The target is a YadA C-terminal domain-containing protein from an unclassified Aliivibrio.

Target sequence: HIALSANQNTVNNADLISSNSDAVDKNTADIQQNTNDIKDLRSDFKEMGKRVDGTAAMGMATSSLFQPYGIGKANVTVGLGNYNGANAVAFGSGIRIDEHVALRANVAYVDSTNDTGFGVGASYEW

Starting minibinder sequence: SELEEKAEAVERTGKEVNEQLEKVKRILKELKEADEEDKEEIYAELLAAWGKLIEKMLNSAKAMVEYMKVAN

Structure prediction before any mutation:
């Protein structure tokens, strides 16, 4: 009875050790998965930062464009922008249709993210 | 070379922008000289040509950025 009880305790302990080992293996795998997910999130955050910088560079480029001054004229203008290392090139076009109505549009392209931007506007002047 | 290829693309897209701009200018002149009943159709033609100009401008912006990447 004592020898059988001691053997049963040894078998039960081995089962518990095996179960604990399996749990540790699973936790280790889960930790590794979480670690990888955190790395991915940090990479995504860094890319978002580049996108913010590129957007600002596009803003600087488009704000440097000119409109046509002559009535009945159209133009094409070019602007460059930089923000925090991001570079953008913008083109703009405007049409002063008559004494009252003007239209404008622009496009921009960013080197860091290869993003594009587009804008359009109209004005009426008395 | 890659630099020469990018420079050629800038020149080509720039010519396309200029050619399309000239088309827009011709339509503007046509609009200014048109009878009122014809103006609606000419406005549509103007907006279409201007839209193509914007497309050509985007191509040129891309070409300029690609040139700058290689030149640096």
């Amino acid at each position: 009875h004592i020898a059988l009880s001691a053997n049963q305790n040894t078998v039960n302990n081995a089962d518990l050790i095996s179960s604990n080992s399996d749990a540790v293996d699973k936790n280790t795998a889960d930790i590794q998965q979480n670690t990888n997910d955190i790395k991915d999130l940090r990479s995504d955050f860094k890319e978002m930062g580049k996108r913010v910088d590129g957007t600002a560079a596009m803003g600087m480029a488009t704000s440097s464009l000119f409109q046509p001054y002559g009535i009945g004229k159209a133009n094409v203008t070019v602007g460059l922008g930089n923000y925090n290392g991001a570079n953008a090139v913008a083109f703009g076009s405007g049409i002063r249709i008559d004494e009252h109505v003007a239209l404008r549009a622009n496009v921009a392209y960013v080197d860091s993210t290869n993003d594009t931007g587009f804008g359009v506007g109209a004005s009426y002047e008395w | 070379s890659e630099l020469e290829e990018k420079a050629e693309a800038v020149e080509r897209t720039g010519k396309e922008v200029n050619e399309q701009l000239e088309k827009v200018k011709r339509i503007l002149k046509e609009l200014k000289e048109a009878d009122e009943e014809d103006k609606e159709e000419i406005y549509a033609e103007l907006l279409a040509a201007w839209g193509k100009l914007i497309e050509k401008m985007l191509n040129s912006a891309k070409a300029m950025v690609e040139y700058m990447k290689v030149a640096n």

Every structure and every effect on binding described here is a computed prediction, not a measurement.

## Candidate 1: L46Q

L46Q is predicted to be deleterious. Leu46, on the binder's second helix, rests against the target's Ile95, and with glutamine the model finds no reliable binding arrangement. A polar amide is probably a poor partner for this hydrocarbon side chain. The starting sequence remains the working design.

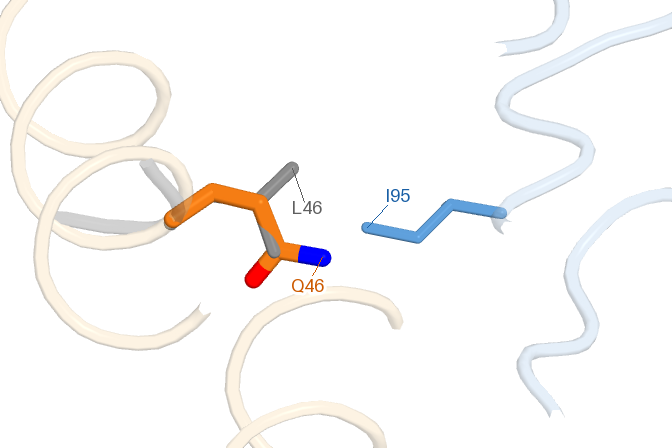
L46Q laid onto the earlier pose beside target Ile95, with the old side chain in gray, the new one in orange and the target in blue. These views use one predicted model apiece and draw its polar contacts as dashes; only those that persist from model to model count as bonds in the text.

## Candidate 2: K23E

With K23E, the predicted effect is positive. Position 23 lies on the binder's first helix, and neither lysine nor glutamate keeps a steady contact with the target. The change reverses a charge, but the contacts do not explain the gain. Glu23 enters the working design.

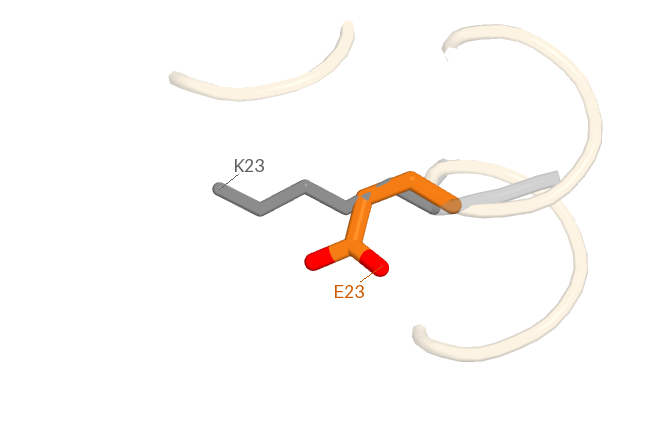
K23E, with no target residue near enough to be drawn.

## Candidate 3: W50Y

W50Y is predicted to destabilize the complex severely. Trp50, on the binder's second helix, hydrogen bonds to the target's Ser93 and lies against Ser93, Ile95, Leu103, Arg104 and Ala105. The tyrosine variant cannot be placed with confidence. Tyrosine can also donate a hydrogen bond, but its smaller ring and differently positioned donor probably cannot reproduce the indole's fit.

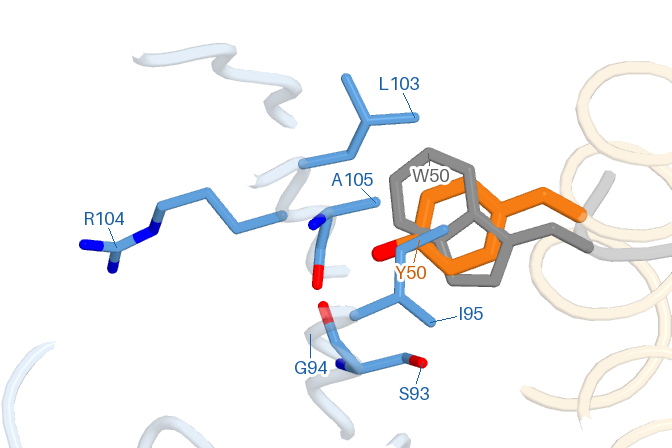
W50Y among target Ser93, Ile95, Leu103, Arg104 and Ala105.

## Candidate 4: Y43H

Y43H makes the design far less likely to bind, by the model. In the working design, Tyr43 of the second helix leans on Ile97 in a target loop. With histidine, the binder's position becomes uncertain. The smaller, more polar imidazole may cover this isoleucine poorly.

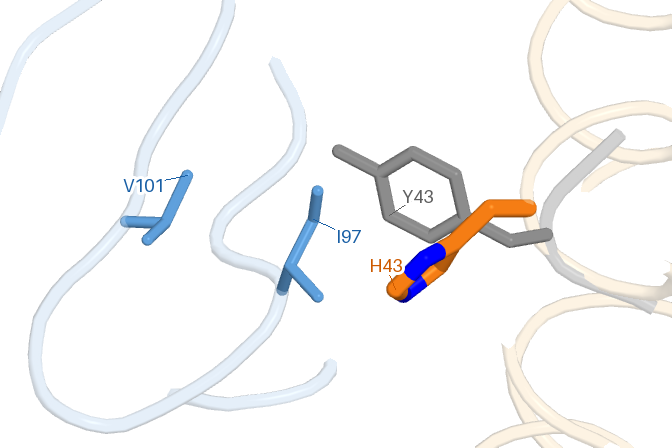
Y43H near target Ile97 and Val101.

## Candidate 5: V65P

The predicted effect of V65P is strongly negative. The binder's Val65 touches the target's Val89, Tyr109 and Asp111, and no dependable pose emerges with proline. Proline lacks the backbone NH needed for helical hydrogen bonding, so it likely distorts the second helix where it meets the target.

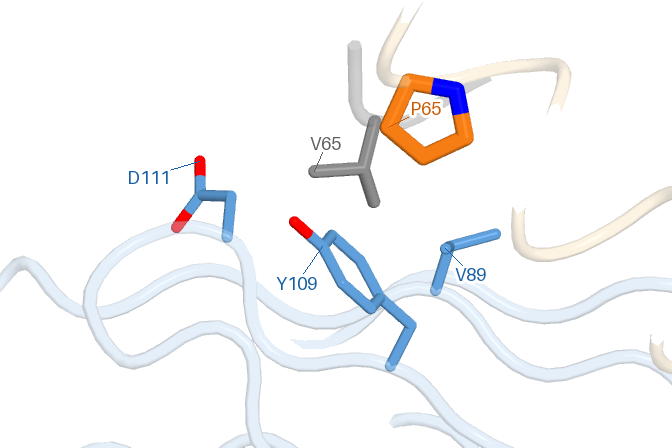
V65P with target Val89, Tyr109 and Asp111.

## Candidate 6: K62M

The K62M variant is predicted to bind much more weakly. Lys62, on the binder's second helix, lies against the target's Tyr109, whereas the methionine variant has no well-defined placement. Methionine keeps a long, flexible chain but drops the charge. This suggests that the amino group matters, perhaps through attraction to the aromatic ring, although the contacts do not establish that.

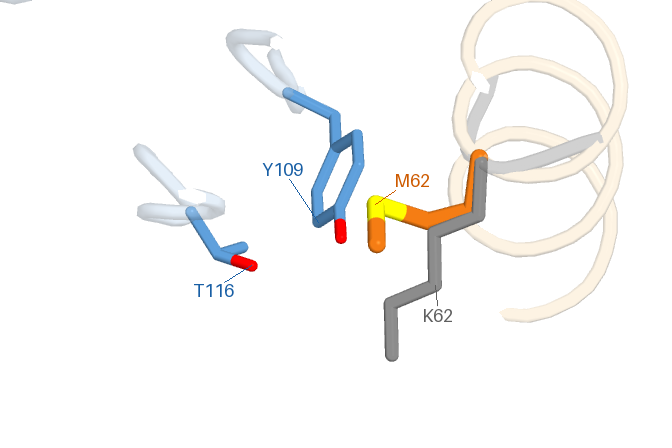
K62M superimposed on the earlier pose, near target Tyr109 and Thr116.

## Candidate 7: W50F

W50F is predicted to be highly deleterious, and the model cannot settle on a complex. Phenylalanine at this binder position offers no hydrogen bond to the target's Ser93 and has less surface to spread between Ile95 and Ala105. Taken with the tyrosine result, this suggests that an aromatic ring alone is insufficient.

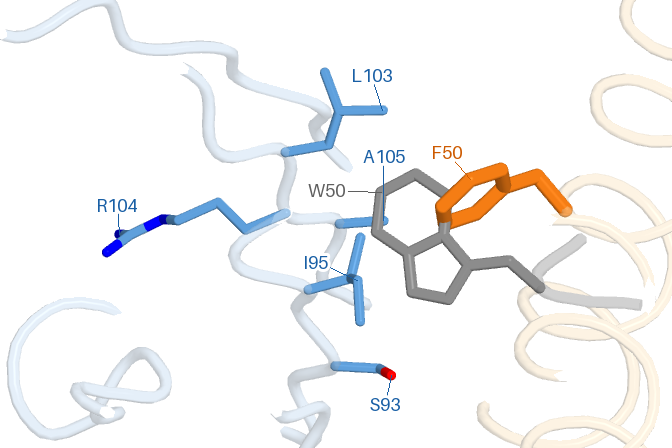
W50F facing target Ser93, Ile95, Leu103, Arg104 and Ala105.

## Candidate 8: L58K

L58K is predicted to destabilize the complex greatly. Leu58, on the binder's second helix, covers the target's Val107 and Thr116. With lysine, no convincing arrangement is found. The likely cost is pressing a charged group onto a largely nonpolar patch, where it would lose water without gaining an opposite charge.

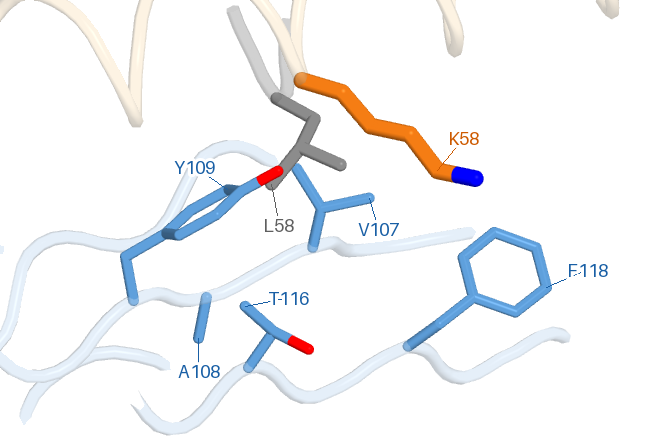
L58K beside target Val107, Tyr109, Thr116 and Phe118.

## Candidate 9: W50L

With W50L, the design is much less likely to bind, by the model. Leucine keeps the binder position hydrophobic but has neither the broad ring nor the donor for the target's Ser93, and the pose is again unresolved. Tyrosine, phenylalanine and leucine are all smaller than tryptophan, so lost coverage could account for each result. None isolates the value of the hydrogen bond.

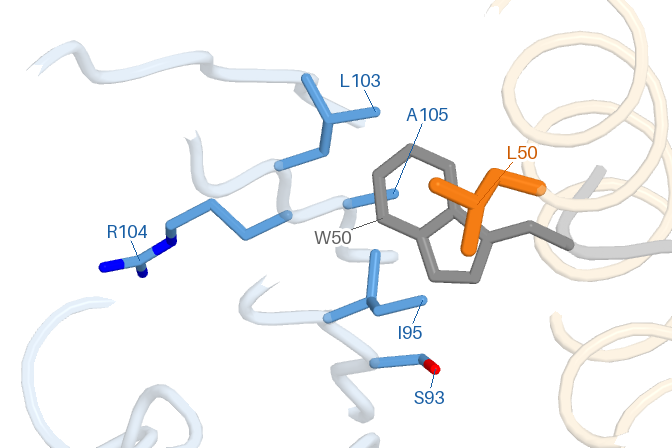
W50L against target Ser93, Ile95, Leu103, Arg104 and Ala105.

## Candidate 10: V17F

For V17F, the predicted effect is large and negative. Val17, on the binder's first helix, meets the target's Val76, while the phenylalanine variant yields no trustworthy pose. Both side chains are hydrophobic, so shape is the likelier issue: a rigid benzyl group may be too bulky for this space.

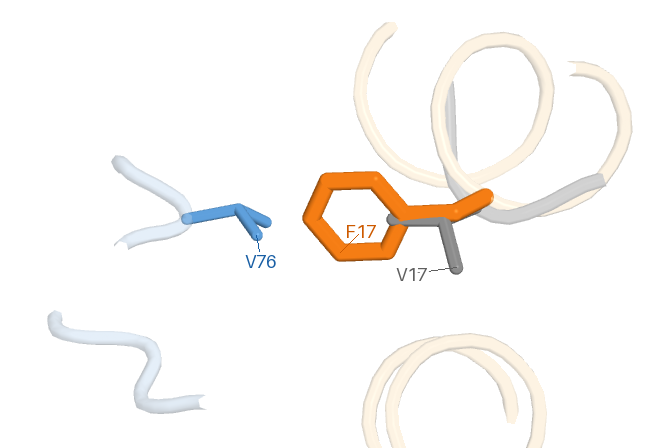
V17F overlaid on the earlier pose, next to target Val76.

## Candidate 11: L53I

L53I is predicted to be strongly deleterious. Leu53, on the binder's second helix, also sits against the target's Val76, and with isoleucine the model loses confidence in the docking. The two residues are isomers, but isoleucine branches closer to the backbone. That may spoil the local fit, and it is also somewhat less favorable in a helix.

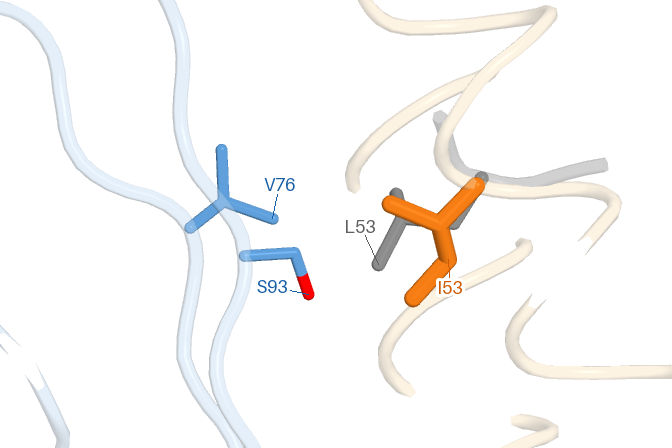
L53I near target Val76 and Ser93.

## Candidate 12: V17I

The V17I variant is predicted to bind more tightly. The binder's Ile17 retains valine's contact with the target's Val76 and also reaches Phe91. One extra methylene probably fills available space without the crowding inferred for phenylalanine. Ile17 joins Glu23 in the working design.

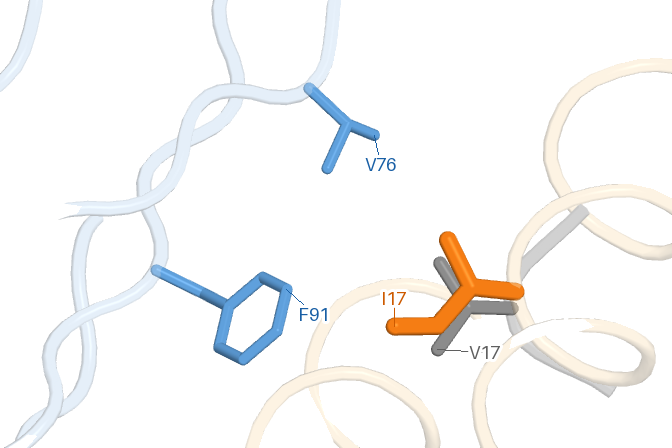
V17I with target Val76 and Phe91.

## Candidate 13: K69Y

K69Y is predicted to destabilize the complex markedly. Lys69, near the end of the binder's second helix, touches Asp111 and hydrogen bonds to Asn114 on the target. The tyrosine variant has no secure placement. A stiff, neutral ring probably substitutes poorly for a flexible donor whose positive charge suits the nearby aspartate.

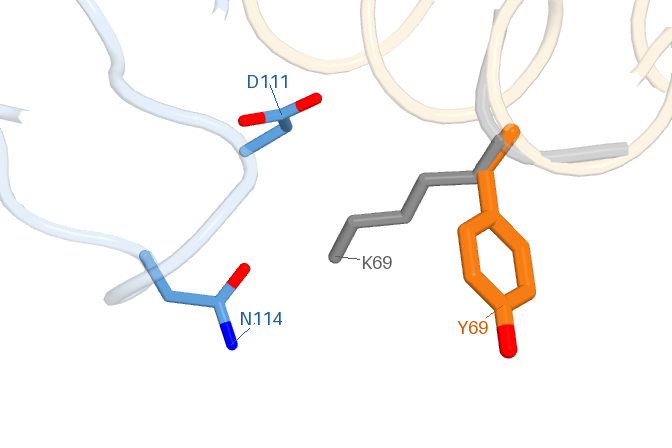
K69Y beside target Asp111 and Asn114.

## Candidate 14: K25N

K25N is predicted to be highly beneficial. Lys25, on the binder's first helix, has no lasting contact with the target, but Asn25 forms a hydrogen bond to the backbone of the target's Ala74. The short amide seems well placed to meet this strand and may help anchor the helix. The working design now carries Ile17, Glu23 and Asn25.

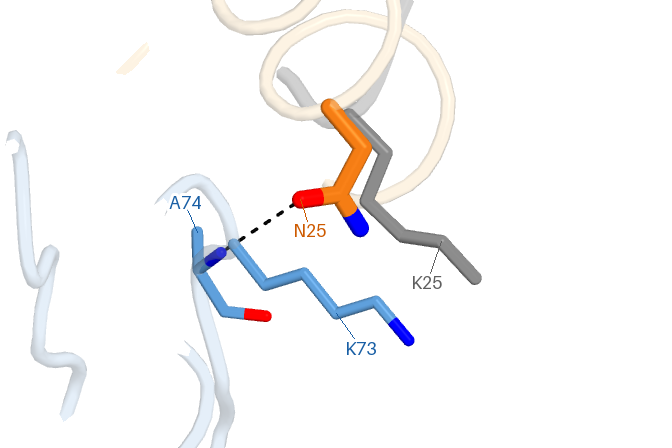
K25N next to target Lys73 and Ala74.

## Candidate 15: A61W

A61W leaves the design far less likely to bind, by the model. Ala61, on the binder's second helix, sits against the target's Val89 and Phe91, and with tryptophan no clear binding mode appears. The helix probably approaches the target too closely here to accommodate an indole in place of a methyl group.

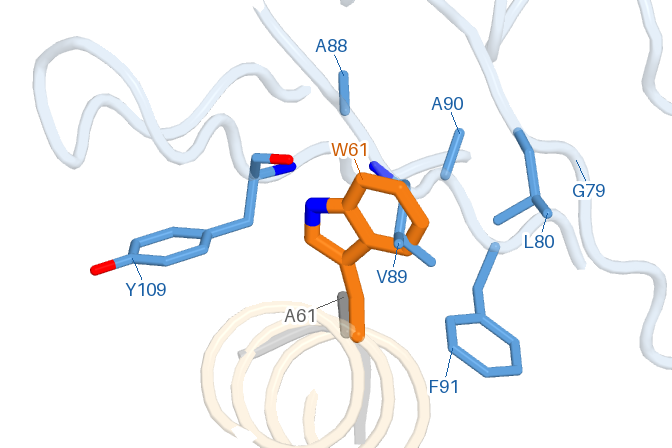
A61W laid over the earlier pose, among target Leu80, Val89, Ala90, Phe91 and Tyr109.

## Candidate 16: S60N

The predicted effect of S60N is strongly negative. Ser60, on the binder's second helix, touches the target's Phe91, and Asn60 still does, so the contacts leave the loss unexplained. A larger polar group may sit poorly beside the ring, or asparagine's low helix propensity may contribute.

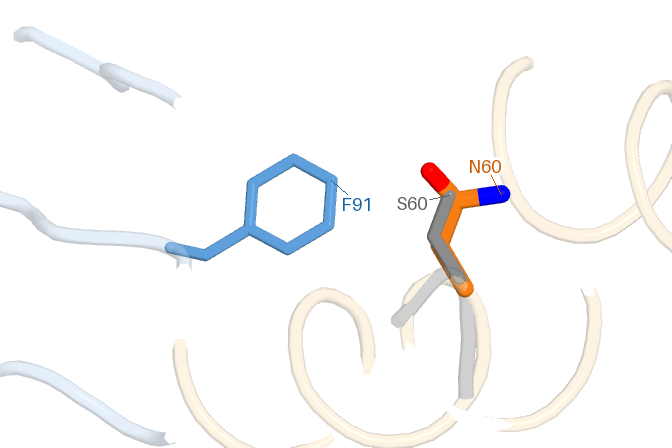
S60N beside target Phe91.

## Candidate 17: A61T

With A61T, the design is predicted to bind far more weakly. The binder's Thr61 keeps the contacts with the target's Val89 and Phe91 and adds Ala90, but the binder's Leu58 loses touch with the target's Thr116. Even modest extra bulk may shift the helix, which fits the tryptophan result. A new contact does not necessarily mean a better interface.

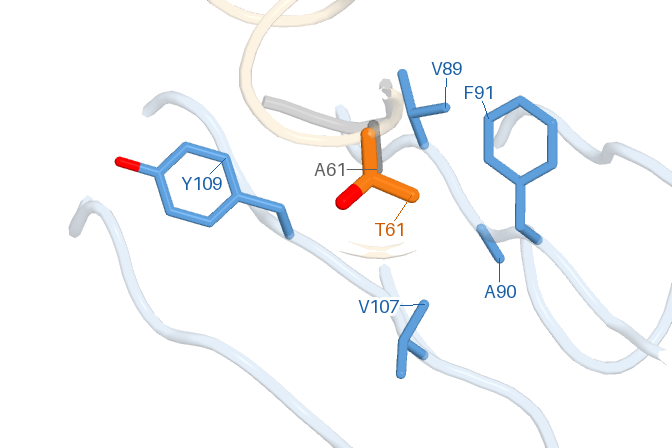
A61T among target Val89, Ala90, Phe91, Val107 and Tyr109.

## Candidate 18: L21Q

L21Q is predicted to be deleterious. Leu21, on the binder's first helix, lies against the target's Ala74, Asn75 and Val76, which glutamine only grazes. The hydrogen bond from the binder's Asn25 to the Ala74 backbone also disappears. Leucine's nonpolar packing probably holds the helix where that bond can form, one turn along.

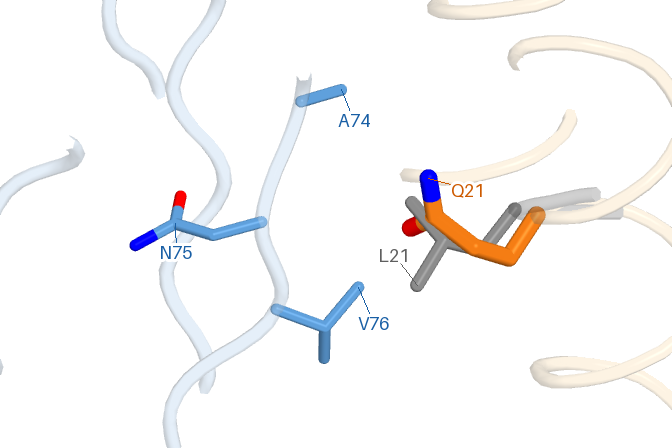
L21Q along target Ala74, Asn75 and Val76.

## Candidate 19: L58M

L58M is predicted to be neutral. The binder's Met58 meets the target's Val107 and Thr116, just as leucine does. Set beside the lysine result, this suggests that the position needs nonpolar character but allows some freedom of shape. The working design keeps Leu58.

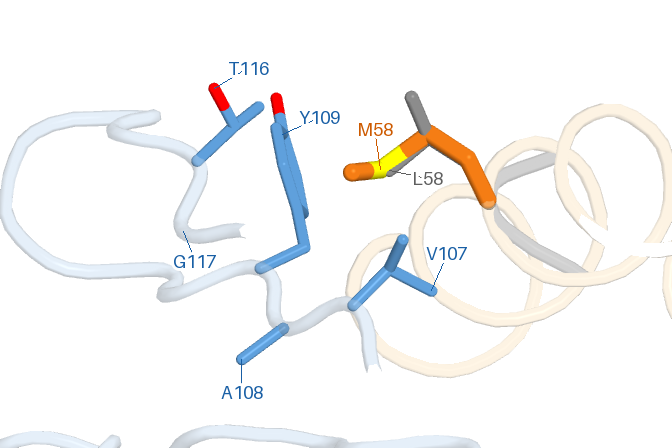
L58M near target Val107, Tyr109 and Thr116.

## What the predictions favor

The best design overall is V17I/K23E/K25N. It has a confidently modelled interface and is predicted to bind much more tightly than the starting design.

Final sequence: SELEEKAEAVERTGKEINEQLEEVNRILKELKEADEEDKEEIYAELLAAWGKLIEKMLNSAKAMVEYMKVAN

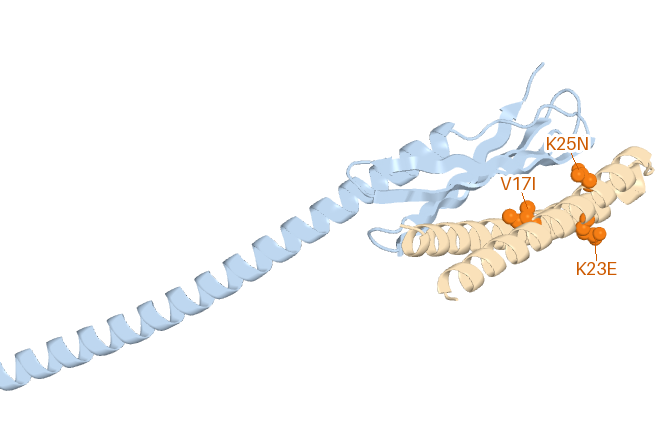
The whole final complex, with the target in pale blue, the binder in pale orange and the side chains changed by V17I/K23E/K25N as orange spheres.

The predictions favor two helices that lay well-fitted nonpolar side chains across the target's strands. On the binder's second helix, Trp50 covers the patch around the target's Ser93 and donates a hydrogen bond. Binder Tyr43 and Leu46 suit target Ile97 and Ile95, binder Leu53 suits target Val76, and either leucine or methionine at 58 suits target Val107 and Thr116. Binder positions 60 and 61, beside the target's Phe91, favor small serine and alanine. Toward the end of this helix, the model prefers Val65, with lysines at 62 and 69 facing the target's Tyr109, Asp111 and Asn114.

On the first helix, the favored pattern is medium-sized aliphatic residues, Ile17 and Leu21, against the target's Val76, followed by Asn25 bonding to the target's Ala74 backbone. Glu23 is also favored, for reasons the contacts do not reveal. The binder's Leu28, Ile54, Met57 and Met64 add nonpolar contacts, but no candidate tests them.

The changes to avoid, by these predictions, are smaller replacements for Trp50 or Tyr43, polar or charged groups at 21, 46 and 58, and added bulk at 60 and 61. Phenylalanine at 17, isoleucine at 53, proline at 65 and uncharged replacements for Lys62 or Lys69 are disfavored too.